User: The target is a SUF system NifU family Fe-S cluster assembly protein from Chloroflexota: MSGLNDLYQEILLEHNSKPRNFRVVEPHTHYKEGFNPLCGDRILLYMDVKDDVVVDIGFQGSGCAISRASTSMLTETIMGQKIEDINQVFEEVHKMLTEPGAELDVNLLGDLEMLSGVTDFPVRIKCAMLSWHTLKSLIDNSSEPVSTE

The starting design is a 70-residue minibinder: SVRAFVRTVEGLHDLLFKKVRDPKQRDTLERTYRVFMMLKSKFEKGEFTAAHLKRLRMVYQIFMDLLALQ

Co-folded model of the target and the binder:
């Protein structure tokens, strides 16, 4: 059904043109830069964590439509989550984007399922994953920028 | 009204849930319904935009196409 692919694309295009939480967060307890040298995508991810809960999250940066849409959806999903739950979300997104035919926990993914449309374009998977790798590094409290090379 | 349209799309899903048997059509039904649930949540929170209405019309059309195949 081509209509479902069009619907996923429409959702991704809207997240690119009107990204959620596209702002600096002050104060922030966590900050990380991610960079994809193949396409030049660059994101800056800011998080305010209190009692192991993400009480605020935002991002800045420049890049392709896919990386911006993915980061927008990431911030919506992660807002209000416990840090320990974020690892499970990351693993499920990683599985969805990198393991064809894998059985997915759609309740854990929620709206993130819309990102699955990028799997039709394997070269775009790195664009979609940049923010998620940056998030993973950020919650591991690393100060070094993340690169997808 | 948007509320009436949301109810219409939900009722259409309930009908299709009982009728659709083909595995590919069932997969389409389930994946499209998950988008509907996101849209319904936005509506219930008072966060429903023109873009959400466009998506709801797309969901409706997918459901109508599925119904026509039964």
């Amino acid at each position: 059904m081509s209509g479902l692919n069009d619907l996923y694309q429409e959702i991704l295009l809207e997240h690119n043109s009107k990204p959620r939480n596209f702002r600096v967060v002050e104060p922030h307890t966590h900050y990380k830069e991610g960079f994809n040298p193949l396409c030049g995508d660059r994101i800056l991810l800011y998080m305010d964590v209190k009692d192991d809960v993400v009480v605020d999250i935002g991002f800045q940066g420049s890049g392709c439509a896919i990386s911006r849409a993915s980061t927008s959806m990431l911030t919506e999903t992660i807002m209000g989550q416990k840090i320990e739950d974020i690892n499970q979300v990351f693993e499920e997104v990683h599985k969805m984007l990198t393991e064809p035919g894998a059985e997915l926990d759609v309740n854990l993914l929620g709206d993130l399922e819309m990102l699955s449309g990028v799997t039709d374009f394997p070269v775009r998977i790195k664009c979609a994953m940049l923010s998620w790798h940056t998030l993973k590094s950020l919650i591991d409290n690393s100060s070094e920028p993340v690169s997808t090379e | 009204s948007v509320r009436a349209f949301v109810r219409t799309v939900e009722g259409l899903h309930d009908l299709l849930f009982k009728k659709v048997r083909d595995p590919k059509q069932r997969d389409t039904l389930e994946r499209t319904y998950r988008v509907f649930m996101m849209l319904k949540s936005k509506f219930e929170k008072g966060e429903f935009t023109a873009a959400h209405l466009k998506r709801l019309r797309m969901v409706y059309q997918i459901f109508m196409d599925l119904l026509a195949l039964q």

Where do they meet?

Model: Binder helices 2 and 3 cover the target's hydrophobic L4, L7, I11 and M114. Around that patch, binder R34, K54 and R55 form salt bridges with target E113, E10 and E14, respectively. All structures and outcomes here are computed, with no experiment behind them. Each mutant is compared with its parent, the best design so far.

User: Does T28L/D65L improve complementarity with the target?

Model: No, predicted binding worsens. In the parent, T28 rests against target M1, which D65 only grazes. The mutant has no reliable pose, so contacts cannot show which leucine is responsible.

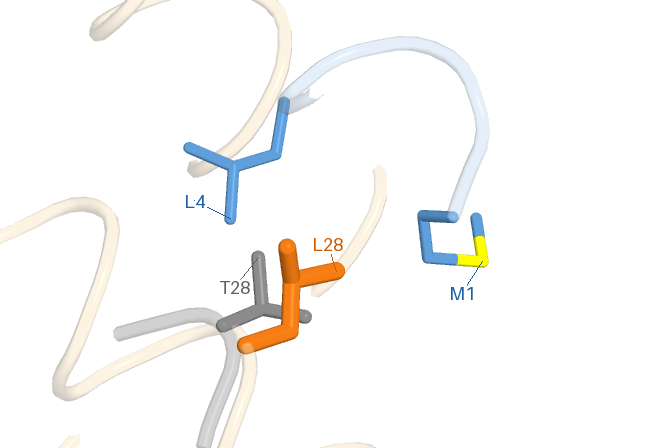
T28L beside target M1 and L4, with the old side chain gray, the new one orange and target residues blue. Dashes in these pictures mark polar contacts in a single prediction; a bond that most other predictions lack is treated as absent in the text.

User: Does R31Y/V59M push affinity up or down?

Model: Far down, in the prediction. Binder R31 lies against target L4, while V59 skims target L7. Neither replacement can be placed confidently. The ring or the longer methionine may fit poorly, but their effects are inseparable here.

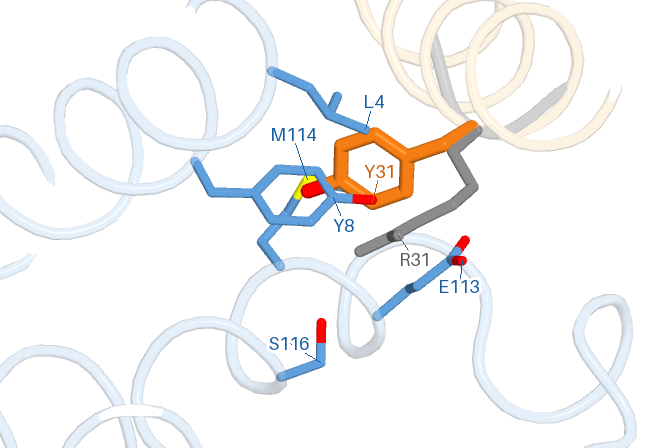
R31Y overlaid on the parent's pose, near target L4, Y8, E113 and M114.

User: Will R34M let the binder engage the target more strongly?

Model: No, much less strongly, as modelled. R34, on helix 2, touches target V106 and pairs with target E113. Methionine cannot form that salt bridge, which may explain why no convincing pose emerges.

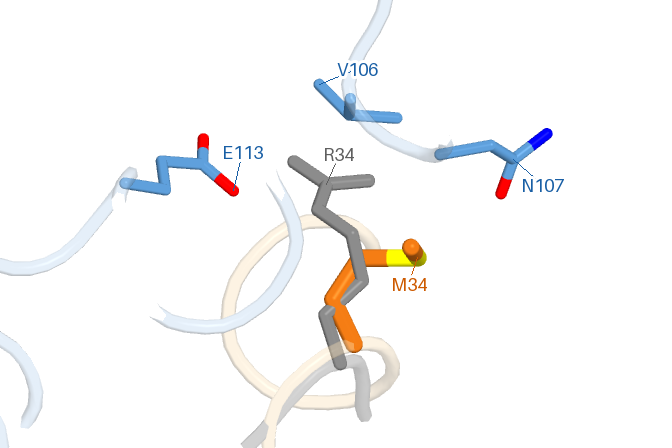
R34M with target V106, N107 and E113.

User: Does K24S improve the fit at the interface?

Model: Yes, predicted binding improves, and this mutant becomes the parent. Neither lysine nor serine at this helix 2 position holds a consistent contact with the target, so the contacts leave the gain unexplained.

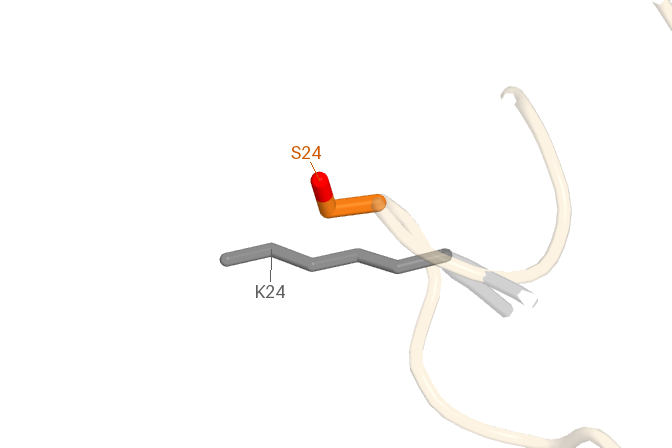
K24S, with no target residue near enough to draw.

User: I'd welcome your opinion on whether R31I moves affinity up or down.

Model: Sharply down, by prediction. R31 contacts target L4, but with isoleucine the binder has no dependable placement. Despite that hydrophobic neighbour, the position seems to prefer a long, flexible, positive side chain, which also fits the tyrosine result.

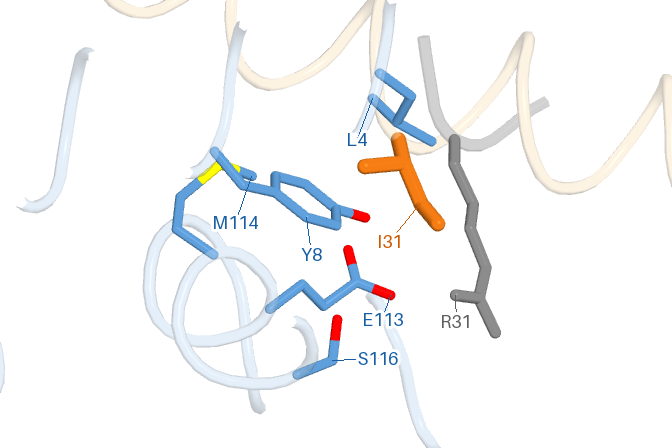
R31I among target L4, Y8, E113 and M114.

User: Will R31K/M38R make the binder hold on more strongly?

Model: Yes, more strongly in the model, and both mutations carry forward. K31 keeps the contact with target L4. Where M38 simply leaned on target D111, R38 forms a salt bridge with it and reaches target G110. That plausibly outweighs binder R55 now approaching the target's positive R20, though neither mutation is isolated.

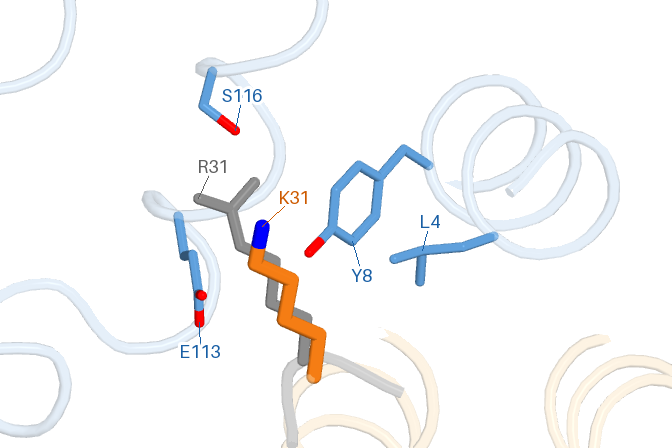
R31K with target L4, Y8, E113 and S116.

User: Does R34M improve complementarity in this new parent?

Model: No, predicted binding worsens greatly. M34 loses the bridge to target E113 and only brushes target V106 and N107, while binder R38 slips off target G110. Binder K31 picks up E113, but apparently cannot substitute for R34.

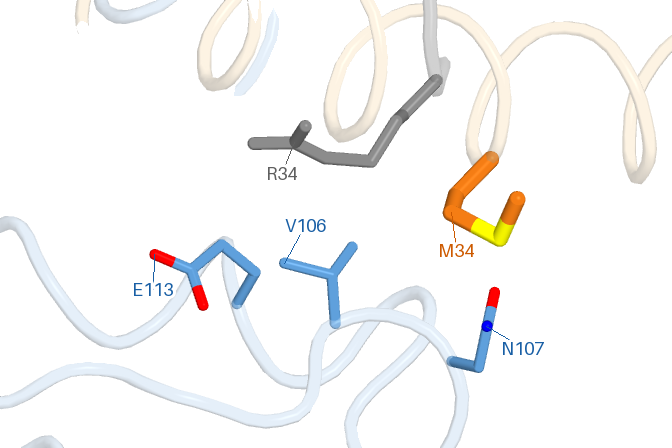
R34M beside target V106, N107 and E113.

User: Which way does R34E push affinity?

Model: Steeply down, as computed. The salt bridge gives way to a negative side chain beside the target's negative E113, and the contact with target V106 disappears. Together with methionine, this suggests that position 34 needs its positive charge.

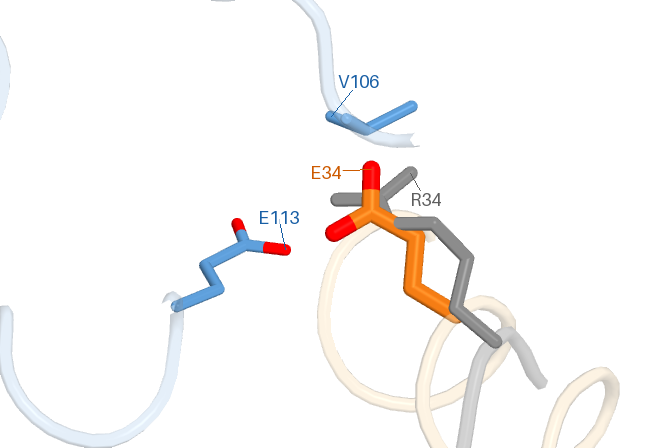
R34E with target V106 and E113.

User: Will S24A/R38Y strengthen engagement?

Model: No, it is predicted to be far weaker. Y38 still meets target G110 but loses the bridge to target D111, and A24 gives up a glancing touch on target M1. Binder R55 now pairs with D111 and binder M37 meets target V106, apparently without compensating.

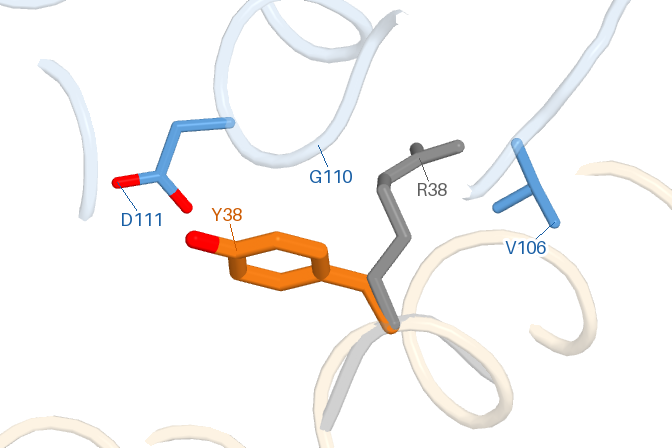
R38Y near target V106, G110 and D111, with the parent overlaid on the mutant's pose.

User: Does T32I/A51N make a better match with the target?

Model: No, modelled binding worsens. I32 sits more fully against target L4 than threonine does, and N51, on helix 3, adds a hydrogen bond to target E14. Binder R38 also gains a hydrogen bond to the target's G110 backbone and a bridge to its E113. These apparent gains do not explain the decline.

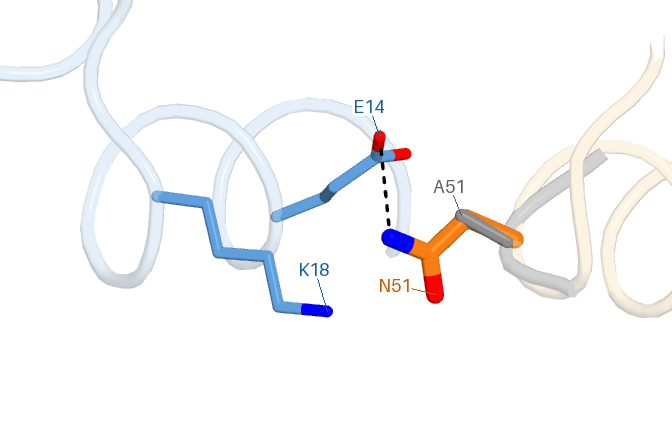
A51N with target E14 and K18.

User: Does R55Q/M64I send affinity up or down?

Model: Up, by prediction, making this the new parent. Q55, on helix 3, still lies against target L7 and I11. It gives up the bridge to target E14 but removes a positive charge near target R20, possibly a worthwhile trade. Binder V35 also gains target I11. Position 64 has no lasting target contact either way, though it may still contribute.

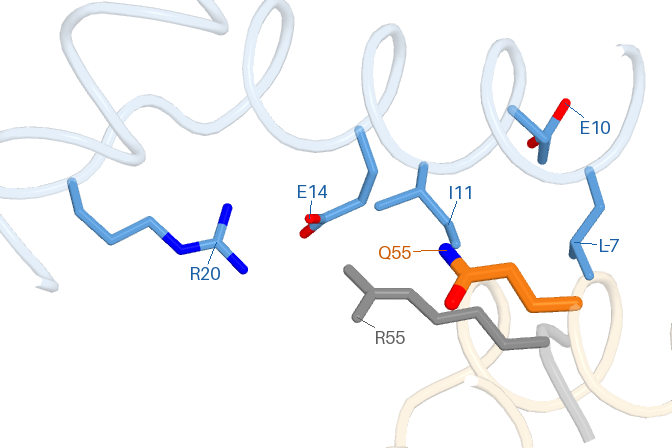
R55Q among target L7, E10, I11, E14 and R20.

User: Will R38K let the binder engage more strongly?

Model: No, far less strongly in the prediction, with no trustworthy pose. The parent's R38 bridges to target D111 while lying near target R20. Lysine keeps the charge, so arginine's reach or broad hydrogen-bonding tip may matter. That is a partial explanation, since the starting design docks with methionine here.

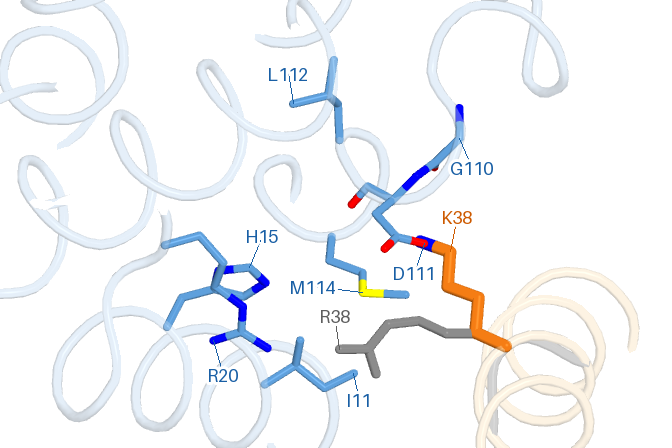
R38K overlaid on the parent's pose, near target H15, R20, G110 and D111.

User: Does T32A/K54V improve the interface?

Model: No, predicted binding is much worse, and the pose becomes uncertain. T32 only grazes target L4 and L7, whereas K54 lies along target E10 and pairs with its charge. Losing that bridge is a plausible cause, though T32A may share the blame.

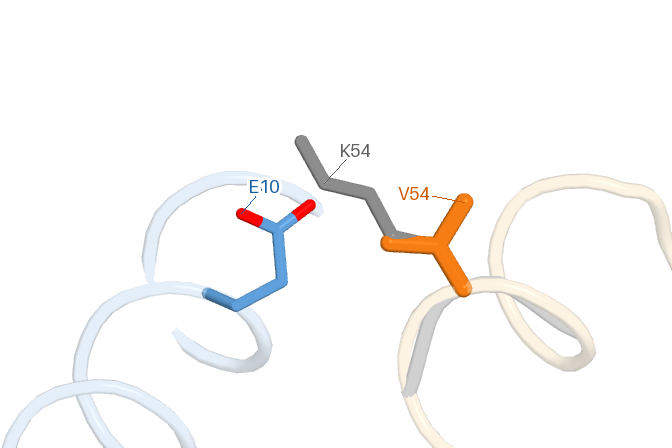
K54V overlaid on the parent's pose, beside target E10.

User: Does T28A/K54H raise or lower affinity?

Model: It lowers predicted affinity greatly, leaving no reliable placement. T28 has just a faint contact with target M1. Histidine is shorter than lysine and mostly neutral, so it probably cannot maintain the bridge to target E10, but again two positions change together.

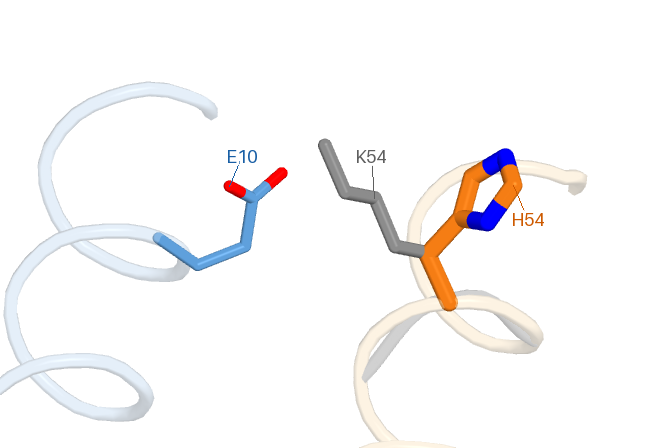
K54H overlaid on the parent's pose, next to target E10.

User: Will K54G/I62K give a stronger hold?

Model: No, a far weaker one is expected. G54 loses target E10, and binder Q55 loses target L7. K62 keeps isoleucine's contacts with target G3 and L7, and adds the target's L4, a hydrogen bond to its G3 backbone and a bridge to its D6. These apparently cannot offset the losses, and glycine may also loosen helix 3.

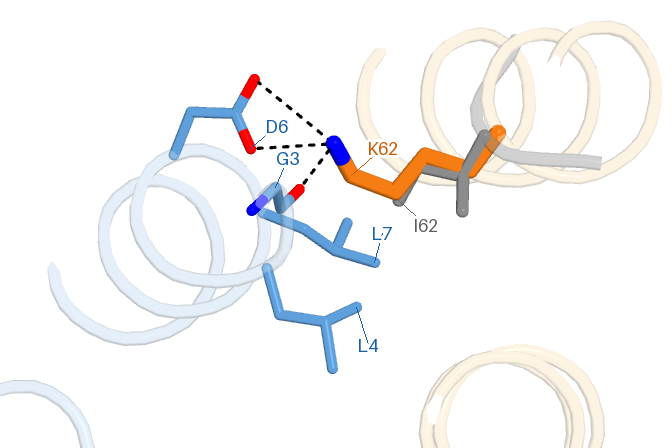
I62K with target G3, L4, D6 and L7.

User: Does V35F/R38V improve complementarity?

Model: No, computed binding worsens severely, without a convincing pose. V35 nestles against target L7 and I11, where phenylalanine may be too bulky, and V38 cannot form arginine's bridge to target D111. Either could account for the loss.

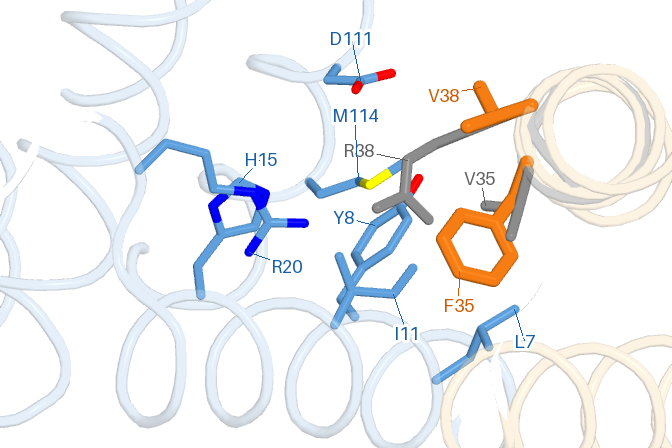
V35F/R38V overlaid on the parent's pose, near target L7, I11, R20 and D111.

User: Which design comes out best overall?

Model: The one carrying K24S/R31K/M38R/R55Q/M64I, which has a confidently modelled interface and is predicted to bind far better than the start: SVRAFVRTVEGLHDLLFKKVRDPSQRDTLEKTYRVFMRLKSKFEKGEFTAAHLKQLRMVYQIFIDLLALQ

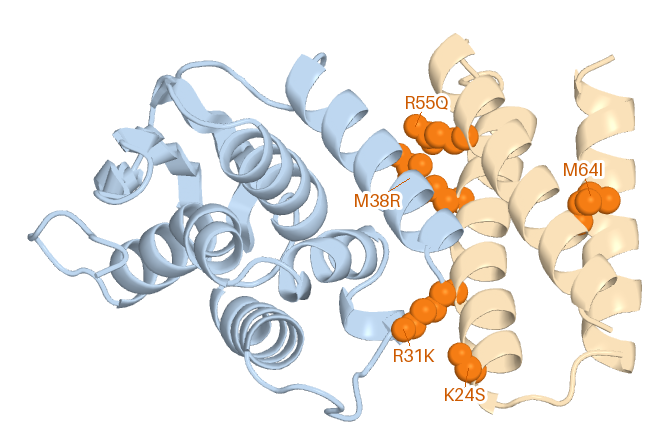
The final complex, with the target pale blue, the binder pale orange and side chains that differ from the start as orange spheres.

User: What does this target want from a binder?

Model: The predictions favor a hydrophobic centre bordered by well-placed positive charges. Binder V35, M58 and I62 supply aliphatic side chains around target L7, with neutral Q55 covering target L7 and I11. At the rim, binder R34, R38 and K54 pair with target E113, D111 and E10, respectively. Single mutations support both arginines, while the case for K54 rests on double mutants. Binder position 31 does best with lysine or arginine against target L4.

The predictions argue against removing those salt bridges, putting an acid beside target E113, swapping binder R38 for lysine, or placing isoleucine at binder position 31. Aromatic rings at binder positions 31, 35 and 38 also look unfavorable, though each appears only alongside another mutation. Extra contacts alone do not ensure better predicted binding.